# A nanobody against a gammaproteobacterial Rieske domain

The surface covered by this nanobody, on a Rieske domain-containing protein from Gammaproteobacteria, was assembled from a short helix near the N-terminus, several β-strands and their adjoining loops. It mixed hydrophobic side chains with charged groups and exposed backbone.

Target: MAFHGLIRLDQLYDGYRGVFRIGREEILLLQQEGRVYLLDNRCPHQGFPLDRGTLRGERLICPRHGFAFHIERGDCFQASSCSLRIWSVAYQGSVIGVEF

Starting nanobody: QVQLQESGGGLVQAGGSLRLSCAASAALRRFVAMGWYRQAPGKERAAAAAANNDGSTFAADSVKGRFTISRDNAKNTVYLQMNSLKPEDTAVYYCAAIKLRRGLHFYWGQGTQVTVSS

Predicted starting complex, target first:
């Protein structure tokens, strides 16, 4: 496993939303209510970028078709066959990242 | 549940010093970092300084050389020494504890007001 740094701790704030490309992965970083989440940025239906979606509480809503995903678990509220990959957050030397 | 208790805020003249303390209800080694964030009127809460579990420290550019963060693991306490204070340092200062558990979780104190008069 290798550490991939995304952002420094001092660049984050509640409401932060950023998209990072690591290899072929497009990862959405969200900070809400003192928690940082890493998710696939592509909606599994048609690949619409989820950083353009609406965040209401724990739900990230794709604007294309209105499908909602749990930001911690990745499961779809509307369908059990639909989910987002959730990435494990890593932390090293004041840098937030991912390991894979 | 983690509880954080800040102390040491107050009113100080420009050029003065304050020392903030934050006592945690849990051992500091359980967190990847402890630190201080501040929120000035009309601005977002932003990191001022942090002490990582590995012993490294961070300070925002605006406070480098003036603010020093330290930790006392035996007392479960983190300190922020603030020297050469400026009116721009006026803010509510929040102690933060950062835990890594599937995601990155911030625990906050209630905040302490620091006011620097010109």
């Amino acid at each position: 496993m290798a550490f991939h740094g995304l952002i420094r701790l001092d660049q984050l704030y509640d409401g932060y939303r950023g998209v990072f490309r690591i290899g072929r992965e497009e990862i959405l970083l969200l900070q809400q209510e003192g928690r940082v989440y890493l998710l696939d940025n592509r909606c599994p239906h048609q690949g619409f970028p989820l950083d353009r979606g609406t965040l209401r509480g724990e739900r990230l809503i794709c604007p294309r078709h209105g499908f909602a995903f749990h930001i911690e678990r990745g499961d779809c509220f509307q369908a059990s066959s639909c989910s987002l990959r959730i990435w494990s957050v890593a932390y090293q030397g004041s840098v937030i990242g991912v390991e894979f | 549940q983690v509880q954080l208790q800040e102390s040491g805020g107050g009113l100080v003249q420009a050029g003065g010093s304050l020392r903030l303390s934050c006592a945690a209800s849990a051992a500091l080694r359980r967190f990847v970092a402890m630190g201080w964030y501040r929120q000035a009127p009309g601005k977002e809460r932003a990191a001022a300084a942090a002490a990582n579990n590995d012993g490294s420290t961070f300070a925002a550019d605006s406070v480098k050389g003036r603010f020093t963060i330290s930790r006392d693991n035996a007392k479960n306490t983190v300190y922020l020494q603030m020297n050469s204070l400026k009116p721009e340092d006026t803010a509510v200062y929040y102690c933060a504890a950062i835990k890594l558990r599937r995601g990155l979780h911030f625990y906050w104190g209630q905040g302490t007001q620091v006011t620097v008069s010109s």

Numbering runs sequentially along each chain and follows no antibody scheme. All structures and binding effects were computed rather than measured, so they may be mistaken.

In the starting model, the binder's CDR1 and CDR2 met the target's Tyr91, while CDR2 and the framework reached its Asp10. CDR3 touched the target's Leu9 and Val89 and ran alongside its Gly34 to Val36. Each candidate was made from, and compared with, the best design so far, called the parent.

## p.Leu100Glu + p.Arg102Lys

This CDR3 pair ranked worse. The binder's Leu100 had rested against the target's Val89, while Arg102 only grazed the target around Glu72 and Trp87 to Val89. The candidate had no reliable pose. A carboxylate beside valine was a plausible liability, but the two replacements could not be judged separately.

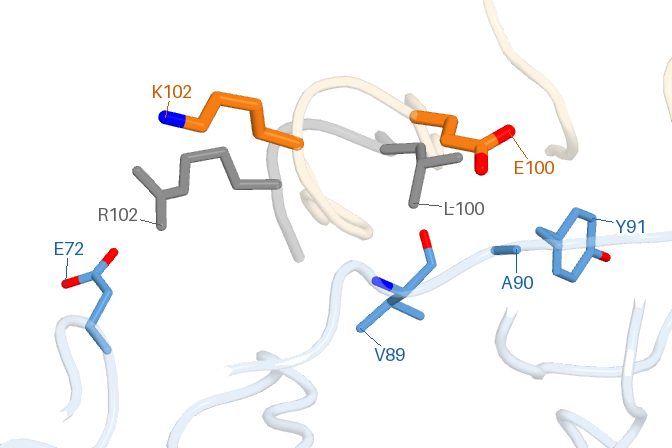
p.Leu100Glu + p.Arg102Lys near the target's Glu72, Val89 and Tyr91, with old side chains gray, new ones orange and target residues blue. In every panel, a dashed line is a polar contact in that particular model; the discussion ignores those that don't recur across predictions.

## p.Val32Ile

Predicted binding was weaker with p.Val32Ile in CDR1. Valine had touched the target's Tyr91, and with isoleucine the nanobody could not be placed with confidence. The contacts did not explain why so modest a replacement mattered.

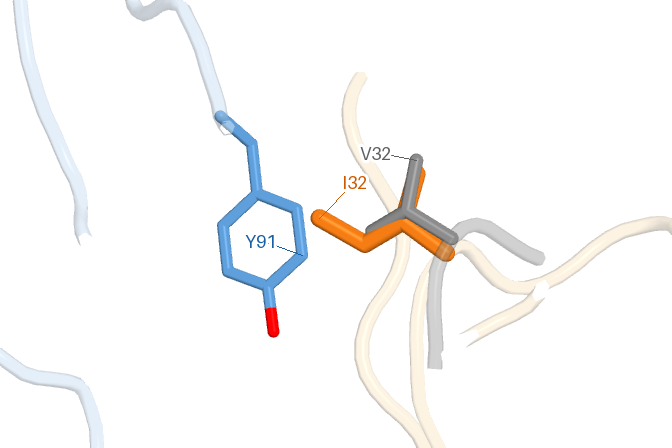
p.Val32Ile beside the target's Tyr91.

## p.Ile98Leu

The CDR3 replacement p.Ile98Leu was predicted to bind far better and became the parent. Isoleucine had contacted the target's Leu9; leucine kept that contact and also reached its Tyr91. That ring gained the binder's Leu100 as a neighbor and lost Leu104. Moving the branch one carbon outward probably let the same hydrophobic volume fit better.

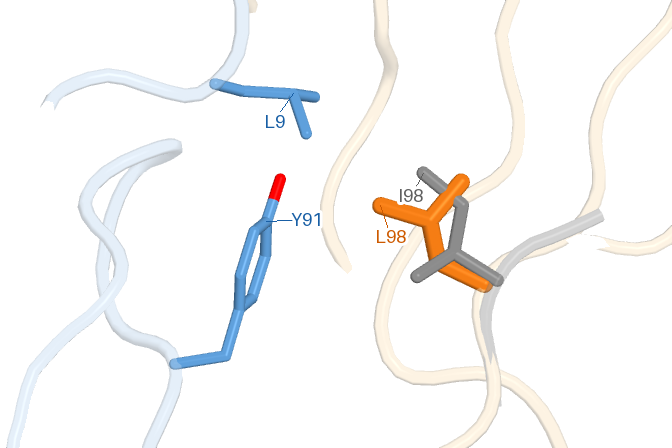
p.Ile98Leu with the target's Leu9 and Tyr91.

## p.Phe58Gln + p.Arg102Lys

The calculation strongly disfavored this pair. In the parent, Phe58 of CDR2 lay against the target's Asp10, and Arg102 against its Glu72. No dependable pose emerged. Losing the broad aromatic face may have hurt, though lysine could equally have contributed.

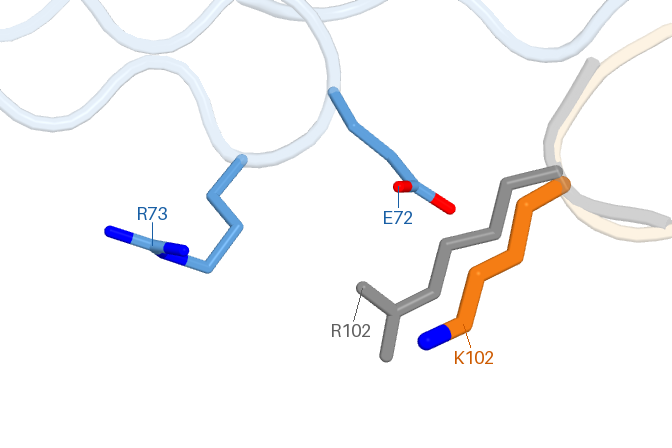
p.Arg102Lys near the target's Glu72 and Arg73.

## p.Asn52Asp + p.Asp54Arg

Together, these CDR2 replacements ranked far worse. The binder's Asn52 had hydrogen-bonded to the target's Tyr91 and Ser94 and touched Gly93, which Asp54 merely brushed. The candidate's placement was uncertain. Aspartate lacks asparagine's donor group and might have disrupted that bonding, but the accompanying charge reversal prevented a firm assignment.

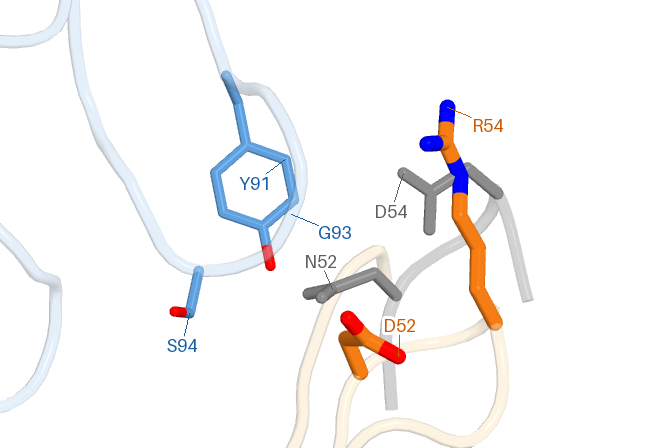
p.Asn52Asp + p.Asp54Arg by the target's Tyr91, Gly93 and Ser94.

## p.Leu100Trp

Tryptophan at CDR3 position 100 was predicted to be severely damaging. The parent's leucine contacted the target's Val89 and Tyr91, whereas the candidate found no convincing pose. Although hydrophobic, the rigid indole was presumably a poor match for that space.

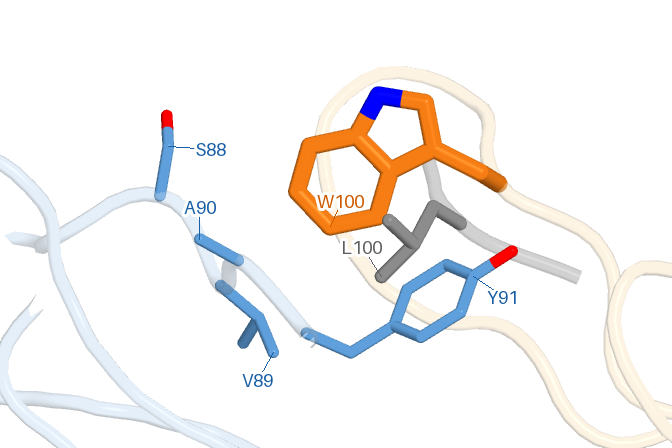
p.Leu100Trp against the target's Ser88 to Tyr91.

## p.Phe106Val

Predicted binding was much weaker with p.Phe106Val in CDR3. Phenylalanine had touched the target's Leu9 and Gly34 and formed a backbone hydrogen bond with the latter. Valine gave no trustworthy pose. It could in principle make the same bond, so reduced side-chain coverage was a likelier cause, at least in this parent.

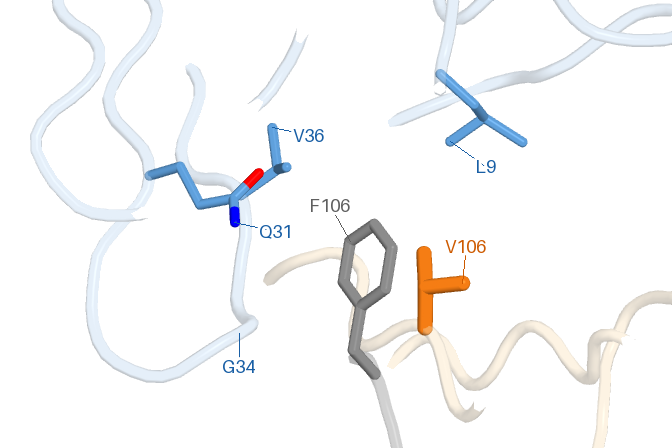
p.Phe106Val near the target's Leu9, Gln31, Gly34 and Val36.

## p.Leu104Ile

This CDR3 isomer swap ranked far worse. The binder's Leu104 had paired its backbone with the target's Val36 while its side chain met Val36 and Ile96. With isoleucine, the binding mode was unresolved. Branching next to the backbone may have crowded the closely paired chains.

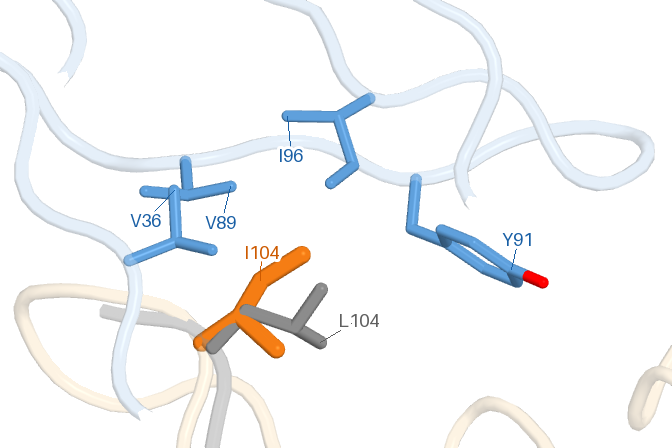
p.Leu104Ile among the target's Val36, Val89, Tyr91 and Ile96.

## p.Leu104Trp

Tryptophan at the same position was heavily disfavored by the calculation. No credible arrangement replaced leucine's contacts with the target's Val36 and Ile96. With the binder's backbone held against Val36, a large ring probably had little room to turn away.

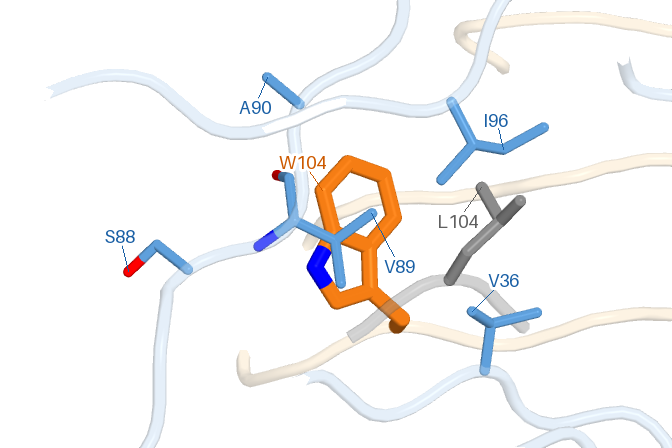
p.Leu104Trp laid onto the parent's pose, near the target's Val36, Val89 and Ile96.

## p.Leu98Tyr

The p.Leu98Tyr candidate was predicted to bind far worse. Tyrosine kept the target's Leu9, gave up Tyr91, reached Leu12 and hydrogen-bonded to Gln31, and the pose shifted. The binder's Val32 gained a backbone hydrogen bond to Tyr91, and Asn52 settled against the target's Ser94, but both Ala33 and Asn52 lost their hold on Tyr91. The new contacts apparently could not repay the disturbance around that ring.

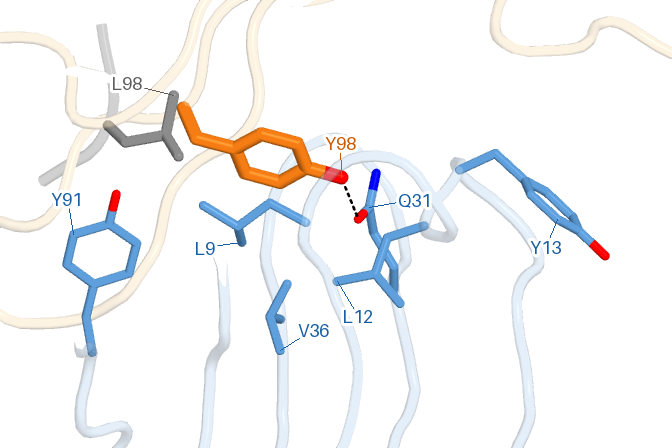
p.Leu98Tyr with the target's Leu9, Leu12, Gln31 and Tyr91.

## p.Ala33Thr

In CDR1, p.Ala33Thr ranked far worse. Alanine's methyl group had sat against the target's Tyr91, and threonine left the pose in doubt. I inferred a tight spot, poorly suited to a branched side chain bearing a hydroxyl.

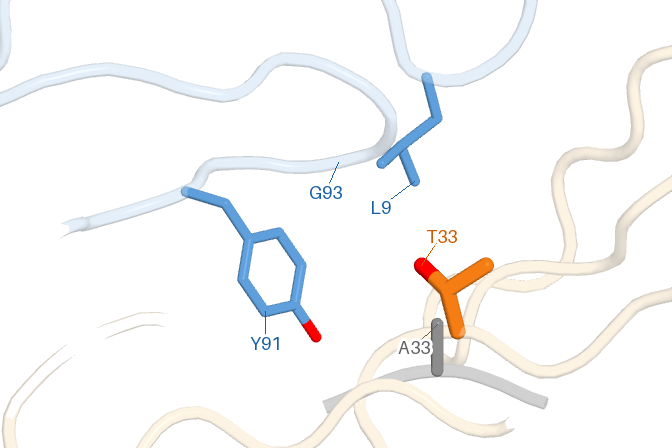
p.Ala33Thr near the target's Leu9, Tyr91 and Gly93.

## p.Ser56Val + p.Phe106Ala

This combination was predicted to be very damaging. Ser56 in CDR2 had only skimmed the target's Gly93, whereas the binder's Phe106 covered Leu9 and Gly34. The complex could not be modelled reliably. Truncation to alanine was the natural suspect, given the earlier valine result, but it was not tested alone.

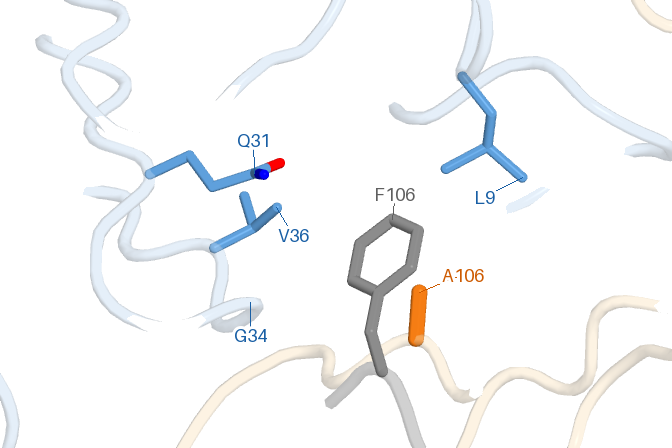
p.Phe106Ala near the target's Leu9, Gly34 and Val36.

## p.Leu104Tyr

Predicted binding was far weaker with p.Leu104Tyr. Where leucine had fitted against the target's Val36 and Ile96, tyrosine yielded no settled pose. Like tryptophan, it probably brought too much rigid bulk, with a hydroxyl to accommodate as well.

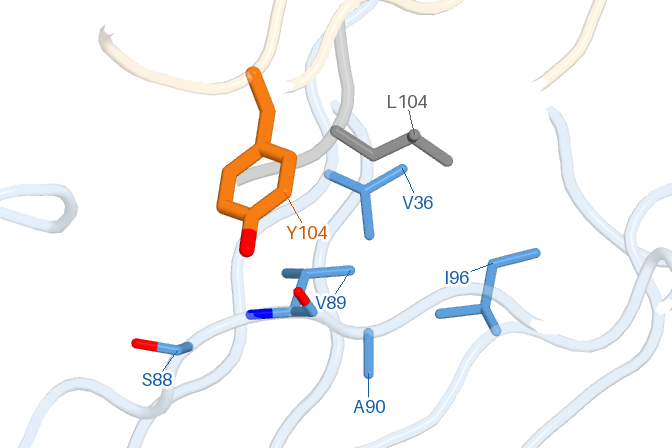
p.Leu104Tyr superposed on the parent's pose, near the target's Val36, Val89 and Ile96.

## p.Asn52Phe

On its own, p.Asn52Phe ranked far worse. Phenylalanine could not reproduce the binder amide's hydrogen bonds to the target's Tyr91 and Ser94, and no clear pose was found. Along with the aspartate-containing candidate, this suggested a need for a compact, neutral polar group.

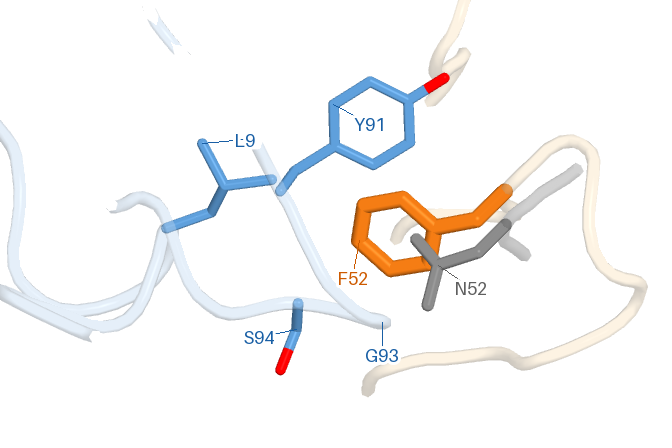
p.Asn52Phe beside the target's Tyr91, Gly93 and Ser94.

## p.Leu100Arg

Arginine at binder position 100 was predicted to bind much worse. Leucine's contacts with the target's Val89 and Tyr91 gave way to an uncertain pose. Glutamate, in a pair, and tryptophan had also fared poorly here, consistent with a preference for a medium-sized, uncharged side chain.

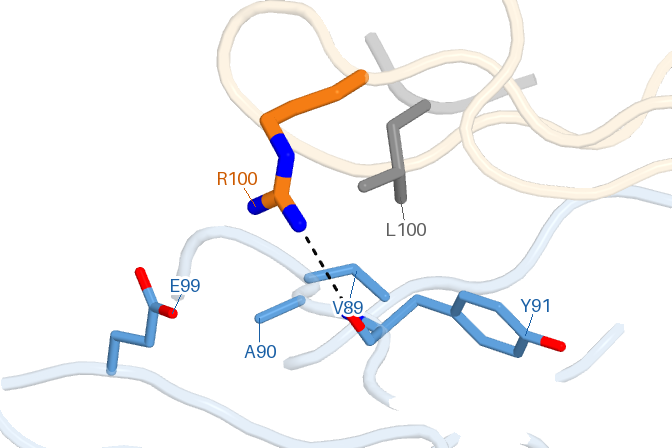
p.Leu100Arg near the target's Val89, Tyr91 and Glu99.

## p.Leu104Met

The calculation disfavored p.Leu104Met, though less severely than the other replacements at this position. Methionine preserved the backbone bond to the target's Val36 and the side-chain contacts with Val36 and Ile96, so the contacts did not explain the decline. Its flexible chain may have adapted to the site while filling it less snugly than leucine.

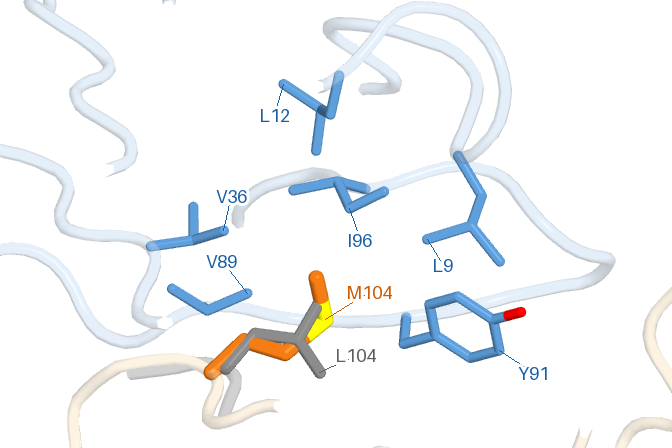
p.Leu104Met among the target's Leu9, Val36, Tyr91 and Ile96.

## p.Arg102Gly

This CDR3 replacement was predicted to be advantageous, and the candidate became the parent, retaining Leu98. Arginine's contact with the target's Glu72 disappeared, and glycine instead made a backbone hydrogen bond with the target's Val89. The binder's Leu98 also lost contact with Tyr91. Glycine's conformational freedom probably let the loop turn toward the target's strand, a better exchange than keeping opposite charges near each other.

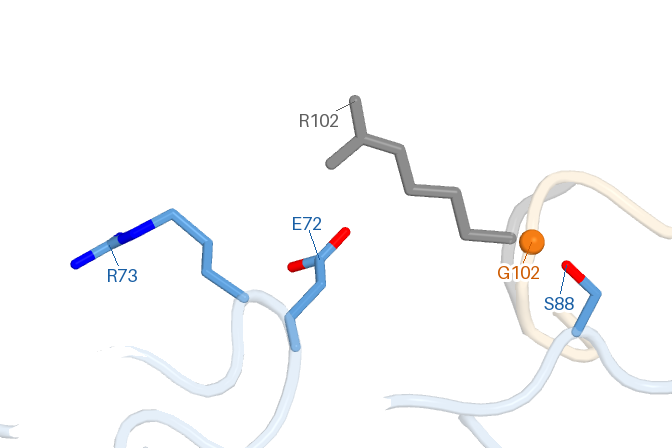
p.Arg102Gly near the target's Glu72, Arg73 and Ser88.

## p.Gly103Ile + p.Phe106Ile

These CDR3 replacements ranked far better and were carried forward with Leu98 and Gly102. The binder's Gly103 had scarcely reached the target's Val36 and Val89; Ile103 lay against its Arg35, Tyr37 and Glu72. Ile106 gave up the target's Leu9 but kept both the contact and the backbone bond with Gly34.

In the framework, Glu44, Ala47 and Ala60 gained contacts with the target's Tyr13, Leu9 and Asp10, respectively. The binder's Leu104 lost the target's Ile96, and His105 lost a hydrogen bond to Arg35. Ile103 plausibly helped by covering an aromatic ring and the aliphatic parts of charged side chains, but neither replacement could be credited alone. Position 106 evidently did not require a ring in this setting.

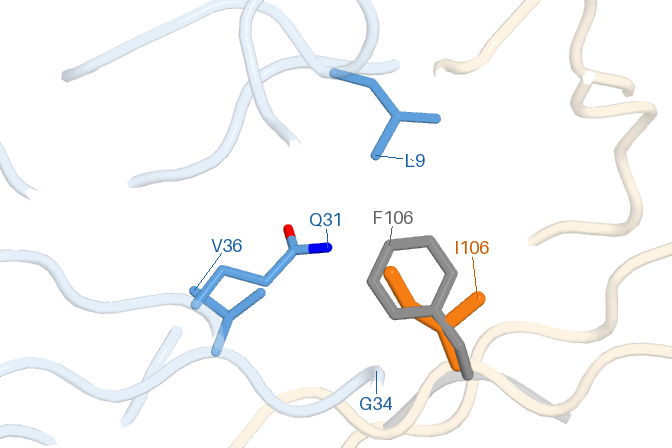
p.Phe106Ile with the target's Leu9, Gly34 and Val36.

## p.Val32Phe

In CDR1, p.Val32Phe was predicted to be tolerated, ranking about level with the parent, which was kept. Phenylalanine touched the target's Tyr91 as valine had. The binder's Asn52 exchanged its hydrogen bond to the target's Ser94 for one to the Gly93 backbone, and Phe58 reached Leu9. Meanwhile, Ala33 and Leu98 lost Tyr91, a contact Leu98 had by then recovered. Gains and losses seemed to cancel, and size alone could not account for isoleucine's poorer result in the starting design.

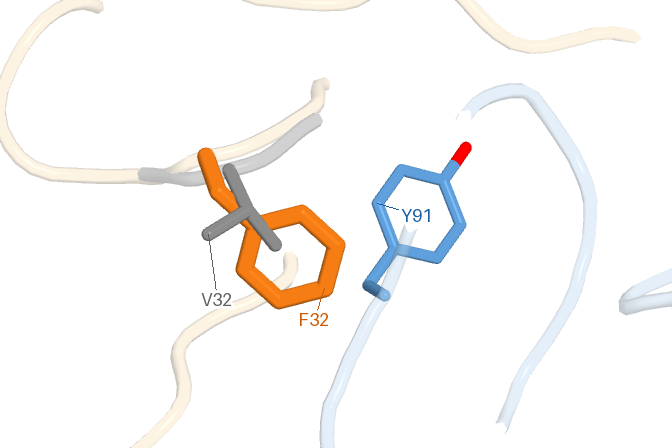
p.Val32Phe beside the target's Tyr91.

## The resulting complex

The best design carried p.Ile98Leu + p.Arg102Gly + p.Gly103Ile + p.Phe106Ile, all in CDR3. It was predicted to bind far better than the starting nanobody, and its interface was modelled with confidence.

Final nanobody: QVQLQESGGGLVQAGGSLRLSCAASAALRRFVAMGWYRQAPGKERAAAAAANNDGSTFAADSVKGRFTISRDNAKNTVYLQMNSLKPEDTAVYYCAALKLRGILHIYWGQGTQVTVSS

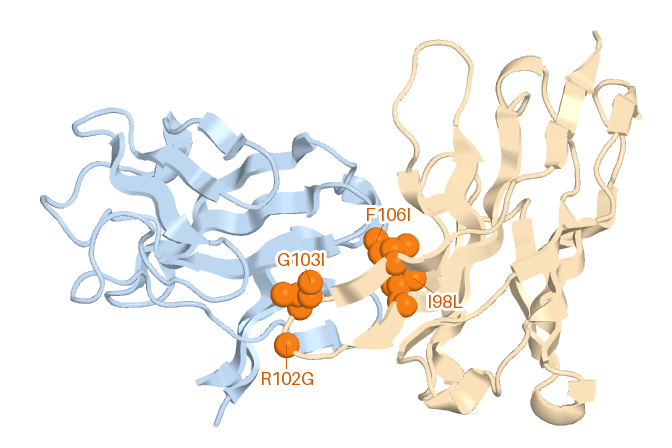
The whole final complex, with the target pale blue, the binder pale orange and side chains differing from the start as orange spheres.

## What the target asked of a binder

The predictions favored a close fit around the target's Tyr91. On the binder, that meant a small Ala33, an Asn52 amide bonding to Tyr91 and Ser94, and leucines at 98 and 100 extending toward the target's Leu9 and Val89. Position 32 accepted valine or phenylalanine. Phe58 and the framework covered the target's Asp10, with the framework also reaching Leu9 and Tyr13.

They also favored backbone pairing by CDR3, joining the binder's Gly102, Leu104 and Ile106 to the target's Val89, Val36 and Gly34, respectively. Leucine was the preferred shape at 104. Isoleucines at 103 and 106 were favored as a pair, with Ile103 covering the target's Arg35, Tyr37 and Glu72.

The calculation argued against aromatic bulk at binder positions 52, 98, 100 and 104, charge at 100, threonine at 33, isoleucine at 32 or 104, and shrinking 106 to valine or, less certainly, alanine. Hydrophobicity alone was a poor guide: exchanging leucine and isoleucine changed predicted binding greatly at both 98 and 104, and both sites favored leucine.